CcmA from Chlorobiales is a cell shape determination protein, and the sequence used here may be a single domain of it. The site lay across several of its strands, together with neighbouring loops and a partly helical stretch near the N terminus.

The target sequence: MLAAIFGKKEDTASAFTASASGSNGEAKLSIIAEGTLCRGDIETSGNLRVDGKIIGNIVSTANVAIGKGGIVEGNIVAAMIKISGKVQGNLDVSNRLILDASAVVAGEIKSKLLSIDEGAIVNGTVTMTGNSSSENLSSVAASKKEYAQ

The starting design, a helical minibinder of 92 residues: SEILRLIRREYRKYIKKASKKDRRKNRRYYREAVRIVRMIQRKAPKSEIRRRVLNFVRDVLRDAENSKDEAAKRLRYFMIKAIPMYYLFNGD

Predicted complex (target, then binder):
Amino acid sequence: MLAAIFGKKEDTASAFTASASGSNGEAKLSIIAEGTLCRGDIETSGNLRVDGKIIGNIVSTANVAIGKGGIVEGNIVAAMIKISGKVQGNLDVSNRLILDASAVVAGEIKSKLLSIDEGAIVNGTVTMTGNSSSENLSSVAASKKEYAQ
Amino acid sequence: SEILRLIRREYRKYIKKASKKDRRKNRRYYREAVRIVRMIQRKAPKSEIRRRVLNFVRDVLRDAENSKDEAAKRLRYFMIKAIPMYYLFNGD
């Protein structure tokens, strides 16, 4: 797990050092603890870890992690997302989405980079952003619509 | 571990460049950072890890913002990015 997240030793050290020199907003961490139920939207410029349940949308300019006990019913927008729990809604990820072996996602996924561990469940669609072939997938979806009518 | 090696490297890089007062604080924060990482790795109780991570970030950030010592600030900002990021992705 550590090596997959941080990469090679020397590269990890350089990347982490560059990130550490960013603004104070990027250093902030909010935690929704296990046993907490939040009904409403969360908007943050900082990192968010969810180990409880959220019914609502999450918008972060930084990183979001959904722990094994975490449940989100709503959409998530972030730069990087790691999911070990359950998400019912759409994921809009500007950089990297990581699905742990225990992850369950139901909805649309839009991400630049995607890593899926064996055992993760995705019930929905995946669109890789910055890939021109995603337009072909949209054409297939349009064809399905014709059949439904 | 890779994260402990990284923290130790940055600690060694900046610790002696700081004033005596800031070195004492940074040494304490370094020990707490190492403790938190090891608690995560051994799967200590999640509530205890969470409490220590939140207290660590609060205390270290406050001291980073209030310090005029550049080397002390760089080490503190490194730690309050490294520890929450490690917790964020490894806190299960």

Every structure and every effect on binding described here was computed, and none was measured. Each mutant was made from the best design so far, the incumbent, and compared with it. Mutated positions always belong to the binder.

The first mutant combined Leu6 to Lys with Lys81 to Tyr. Leu6 had rested on the target's Ala13 and Phe16, while Lys81 had formed a salt bridge with its Glu26 and a hydrogen bond to its Ser19 backbone. Introducing the pair lowered the predicted affinity. No reliable pose emerged, but the loss of either the greasy contact or the charge pair could have been responsible.

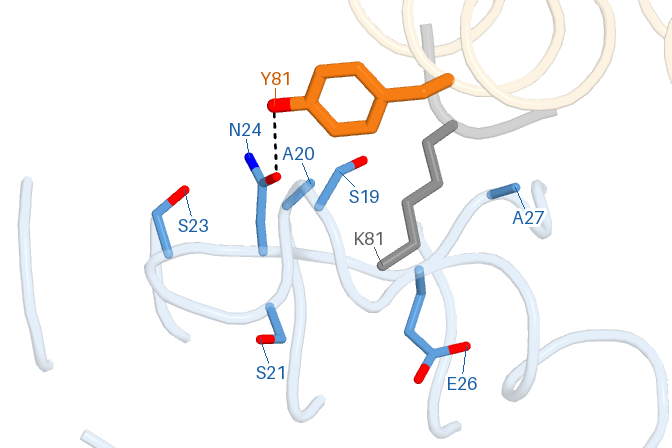
Lys81 to Tyr near the target's Ser19, Ala20, Glu26 and Ala27, with the old side chain gray, the new one orange and target residues blue. Here and below, any dashes link polar atoms that lie close in one sampled model; the text counts only contacts that most of the models share.

Next came Arg50 to Glu and Tyr87 to Trp. Arg50 had lain against the target's Ile31 and Ala33, and Tyr87 against its Leu29, Ile31 and Arg49. The computed verdict was greatly reduced binding. The complex could not be modelled with confidence. Glutamate offers less aliphatic chain than arginine, and tryptophan may have been too bulky.

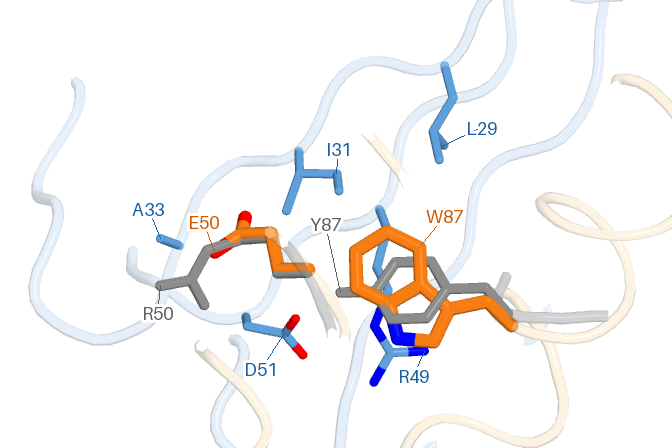
Tyr87 to Trp and Arg50 to Glu, laid onto the earlier pose, with the target's Leu29, Ile31, Ala33 and Arg49.

Glu10 to Asn was paired with Asp92 to Val. Glu10 had only grazed the target's Thr17. Asp92, at the binder's C terminus, had made a salt bridge with the target's Arg49 and hydrogen bonds to its Ser84 and Lys68 backbone, despite the like charges of its Asp51 and Asp100 nearby. This mutant was predicted to stick far worse than the incumbent. Its placement was uncertain, but I suspect valine, which can replace neither the charge nor the side-chain hydrogen bonding.

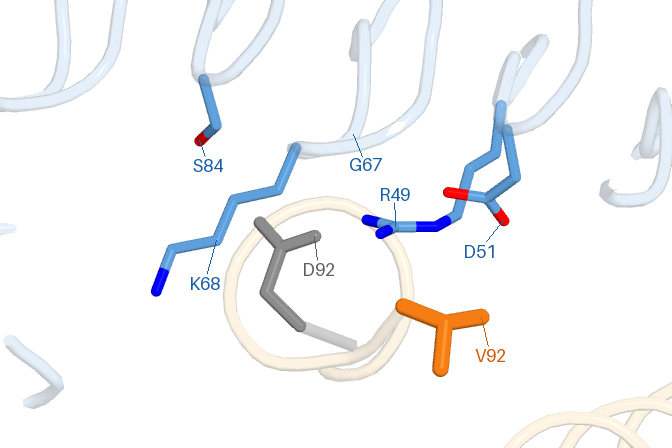
Asp92 to Val, laid onto the earlier pose, with the target's Arg49, Asp51, Lys68 and Ser84.

Arg50 to Val and Gly91 to Tyr altered the contact with the target's Ile31 and Ala33, and a glycine whose backbone had hydrogen-bonded to its Arg49. Carrying both, the binder was expected to bind worse. There was no trustworthy pose to inspect. Valine may have lacked the reach, or the ring may have crowded the binder's tail.

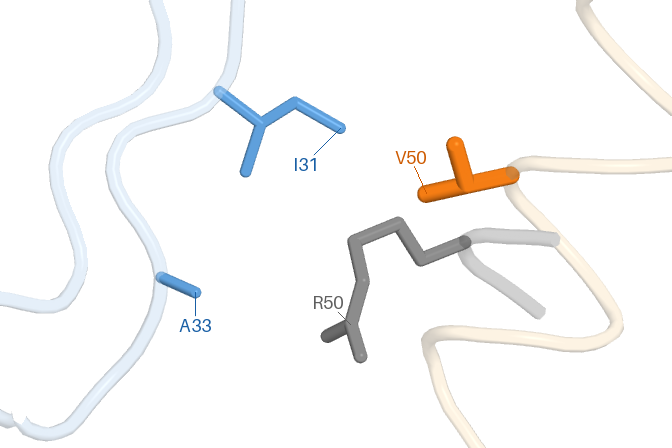
Arg50 to Val beside the target's Ile31 and Ala33.

Tyr77 to Ser and Pro84 to Thr both fell in the binder's fourth helix, where Tyr77 had touched the target's Asn24 and Pro84 its Leu29. Introducing them raised the predicted affinity, and this mutant became the incumbent. Thr84 kept the Leu29 contact, Ser77 scarcely reached the target, and the binder's Leu6, Phe78 and Ala82 actually lost packing. The contacts did not explain the gain, though replacing proline restores a backbone NH and may have steadied the helix.

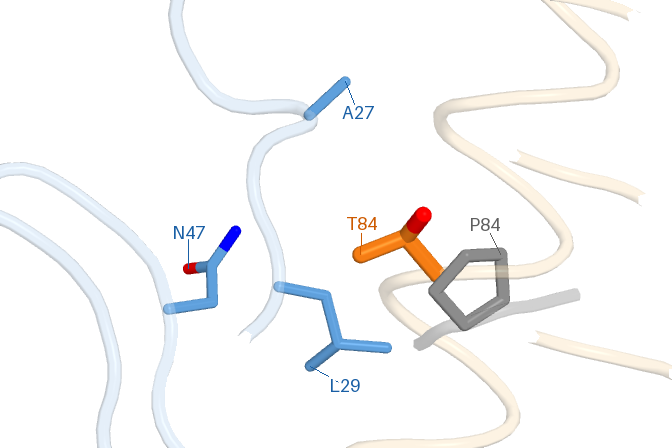
Pro84 to Thr with the target's Ala27, Leu29 and Asn47.

Tyr87 to Asn and Phe89 to Trp changed two aromatics. Tyr87 had covered the target's Leu29, Ile31 and Arg49, and Phe89 its Asn63, Ala65, Met80 and Lys82. The modelled verdict was much weaker binding. No dependable pose was found. Both replacements of Tyr87, larger and smaller, had now fared badly, hinting at a close fit, although neither was tested alone.

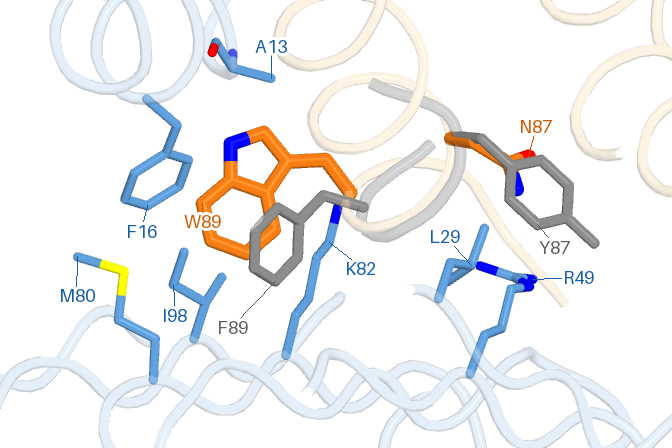
Phe89 to Trp and Tyr87 to Asn, laid onto the earlier pose, with the target's Phe16, Leu29, Arg49, Met80 and Lys82.

Glu2 to Leu, at a position then without steady contact, accompanied Phe89 to Gln, on the target's Met80 and Lys82 patch. The binder bearing these was predicted to stick far worse. The pose was again unresolved. Together with the tryptophan result, this suggested that the patch suits a nonpolar ring of phenylalanine's size.

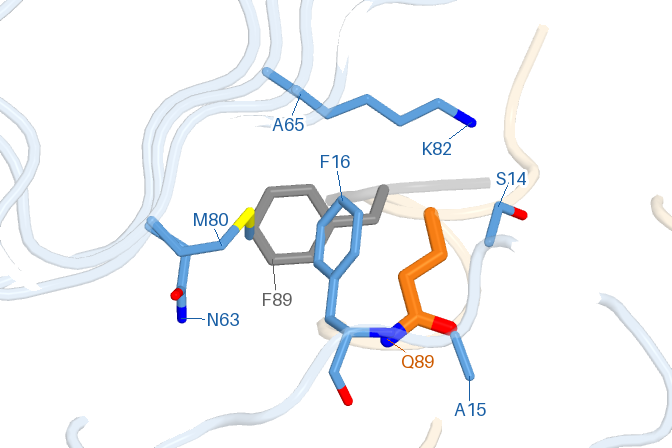
Phe89 to Gln with the target's Phe16, Asn63, Ala65, Met80 and Lys82.

Glu2 to Tyr and Arg74 to Lys replaced two residues that had no consistent hold on the target. Carrying them, the binder was computed to bind better, and it took over as incumbent. Tyr2 packed on the target's Ala4 and the binder's Phe89 picked up the target's Ile5, while Lys74 stayed clear. Extra nonpolar contact with the target's N-terminal stretch was a plausible cause, though the two mutations were never separated.

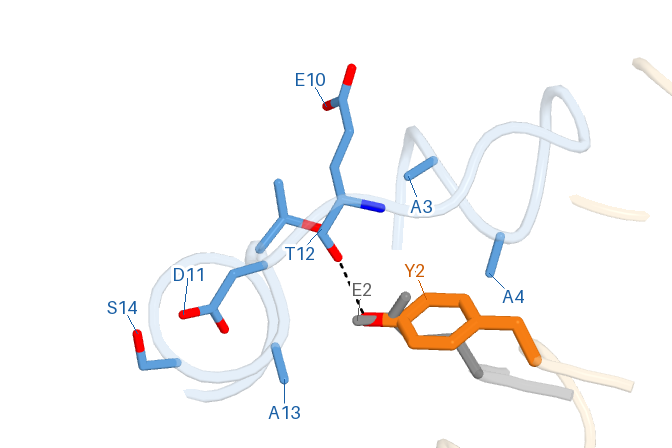
Glu2 to Tyr with the target's Ala4, Glu10 and Ala13.

Ile80 to Leu went in with Asp92 to Thr. Ile80 had sat on the target's Ala27, and Asp92 still held its polar network around the target's Arg49. The pair lowered the predicted affinity. Leu80 retained Ala27, but Thr92 merely brushed Arg49 and Lys68, and the binder's Met85 let go of the target's Asn63. The missing carboxylate was the likelier cause.

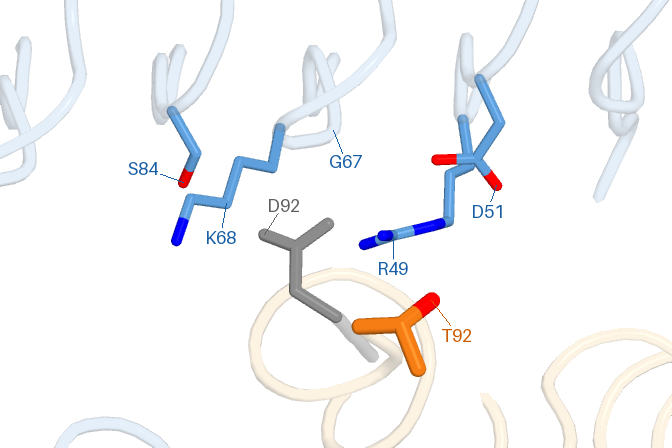
Asp92 to Thr with the target's Arg49, Asp51, Lys68 and Ser84.

Ala64 to Ile and Ser77 to Thr both concerned the target's Asn24, which Ala64 had skimmed and Ser77 had by now hydrogen-bonded. The computed verdict was essentially unchanged binding, so the incumbent stayed. Neither new side chain made steady contact, implying that the hydrogen bond had been worth little.

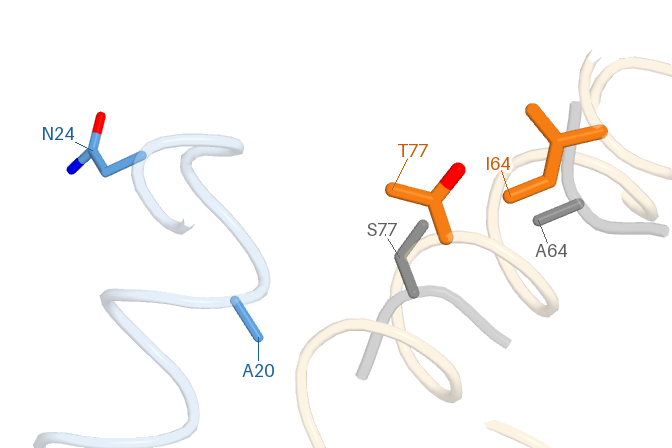
Ser77 to Thr and Ala64 to Ile near the target's Ala20 and Asn24.

Leu6 to Glu was combined with Lys81 to Arg. Leu6 had lightly touched the target's Met1 and Ala13, and Lys81 had packed on that Met1 and paired with its Glu26. The mutant was predicted to stick about as well as the incumbent and was not kept. Glu6 packed on the target's Ala13 and hydrogen-bonded to its Thr17. Arg81 traded the salt bridge for hydrogen bonds to the target's backbone from Ala20 to Gly22, so a long, basic donor apparently had more than one way to serve.

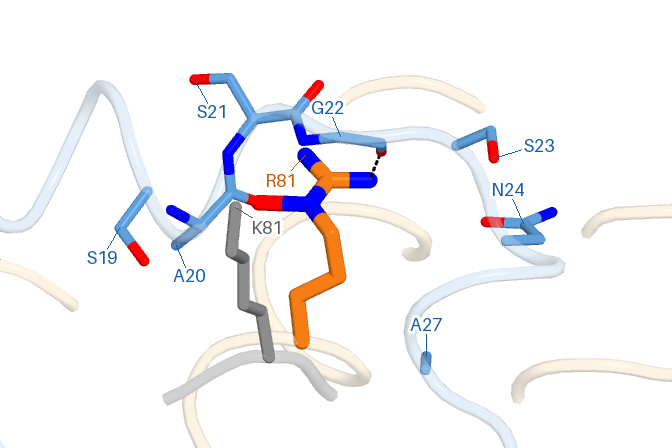
Lys81 to Arg with the target's Ala20, Ser21 and Gly22.

Phe78 to Tyr and Ile80 to Ala changed residues that had lain on the target's Ala20 and Ala27, respectively. With these, the binder was expected to bind better, and it became the incumbent. Tyr78 packed on the target's Phe16, and the binder's Lys81 settled onto Ala27, which Ala80 hardly reached. Contacts with the target's Ala4 and Ile5 disappeared. The aromatic pairing, the room left by alanine, or both may have helped.

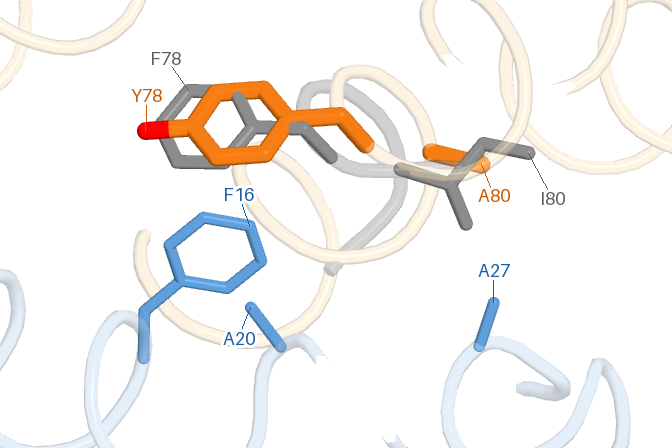
Phe78 to Tyr and Ile80 to Ala with the target's Phe16, Ala20 and Ala27.

Lys81 to Asn came with Asp92 to His. Lys81 had been bonded to the target's Gly22 backbone and packed on its Ala27, and Asp92 had bridged to its Arg49. Introducing both lowered the predicted affinity. The pose shifted, Asn81 packed without hydrogen bonding, His92 kept only a backbone bond to Arg49, and the binder's Leu88 lost its own bond to that arginine. Every replacement of Asp92 had accompanied a decline, consistent with a need for its charge.

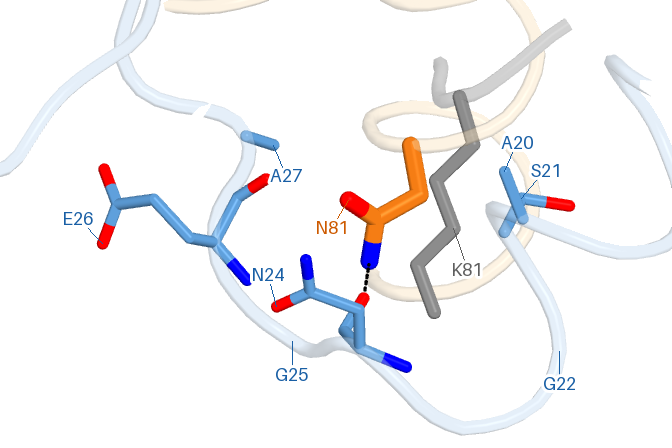
Lys81 to Asn with the target's Ser21, Gly22, Glu26 and Ala27.

Val34 to Ile and Ser77 to Tyr involved positions with no lasting target contact. The modelled verdict was about the same binding, and the incumbent stood. Ile34 remained off the interface, while Tyr77 reached the target's Ser23 and the binder's Tyr78 added the target's Ala20. These loop contacts seemed to contribute little.

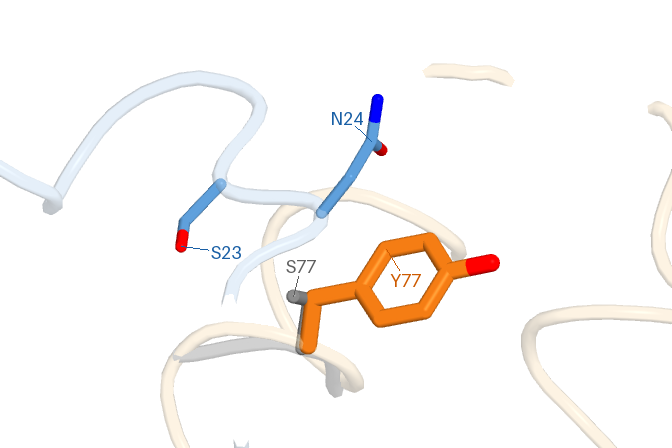
Ser77 to Tyr with the target's Ser23 and Asn24.

Ser77 to Tyr was also tried with Leu6 to Glu, where the leucine had just grazed the target's Ala13 and Thr17. This binder was predicted to stick about as well as the incumbent, which remained. Glu6 made no steady contact and Tyr77 only skirted the target's Asn24, so both positions looked peripheral.

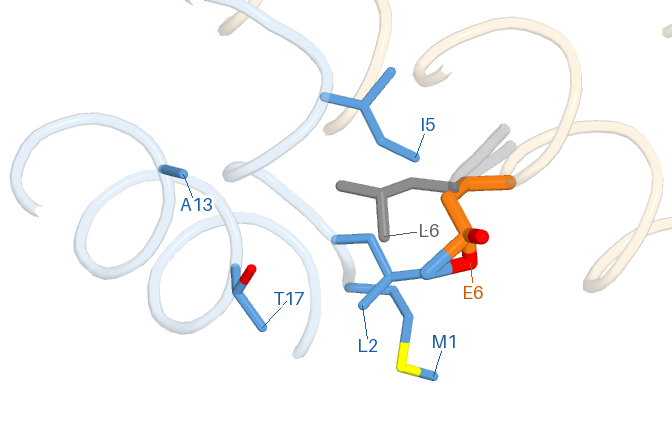
Leu6 to Glu near the target's Ala13 and Thr17.

Another mutant joined Ser77 to Tyr with Gly91 to Ser, changing the glycine whose backbone bonded to the target's Arg49. Carrying these, the binder was computed to bind like the incumbent and did not replace it. Tyr77 packed on the target's Asn24, while Ser91 and the binder's Tyr87 no longer made backbone bonds to Arg49. Position 91 seemed to tolerate a small side chain. The repeated indifference to tyrosine at 77 also pointed to Thr84 as the likelier source of that earlier gain.

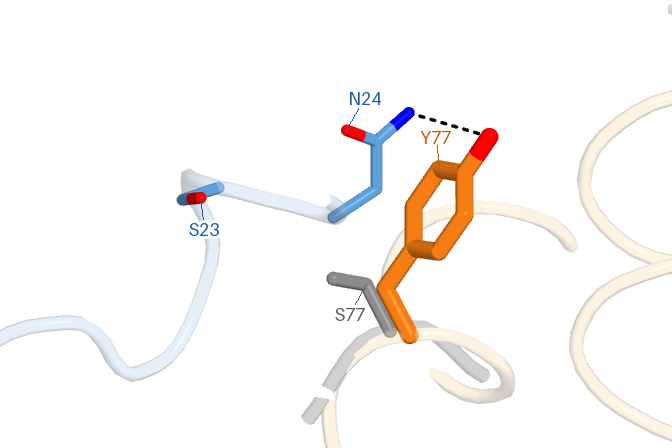
Ser77 to Tyr with the target's Ser23 and Asn24.

The best design was therefore the incumbent carrying Glu2 to Tyr, Arg74 to Lys, Tyr77 to Ser, Phe78 to Tyr, Ile80 to Ala and Pro84 to Thr. It was predicted to bind far better than the start, with a confidently modelled interface. There Tyr2 lay on the target's Glu10 and Ala13, and Thr84 hydrogen-bonded to its Ala27 backbone.

The final sequence: SYILRLIRREYRKYIKKASKKDRRKNRRYYREAVRIVRMIQRKAPKSEIRRRVLNFVRDVLRDAENSKDEAAKKLRSYMAKAITMYYLFNGD

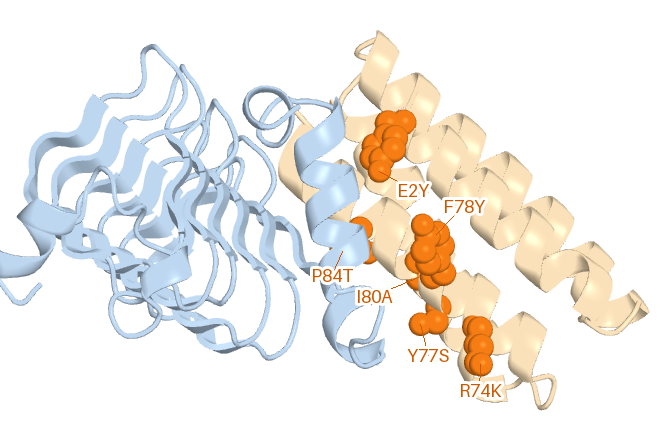
The final complex, with the target pale blue, the binder pale orange and the side chains that differ from the start as orange spheres.

The predictions favored an interface carried mainly by the binder's fourth helix and tail, with the caution that every mutation was tested in a pair. On the target's strands, they favored Tyr87 and the long Arg50 over Ile31, Leu88 beside Arg49, and Phe89 on Met80 and Lys82. Asp92 supplied the acid for the target's Arg49, which also bonded to the binder's backbone. Toward the target's N terminus, the preferred set was tyrosine at 2, tyrosine at 78 against Phe16, a small residue at 80, lysine or arginine at 81, and threonine rather than proline at 84. Positions 34, 64 and 77 looked permissive, as did glutamate at 6. The changes to avoid were removing the charge at 81 or 92, shortening Arg50, resizing the rings at 87 and 89, and probably adding bulk at 91.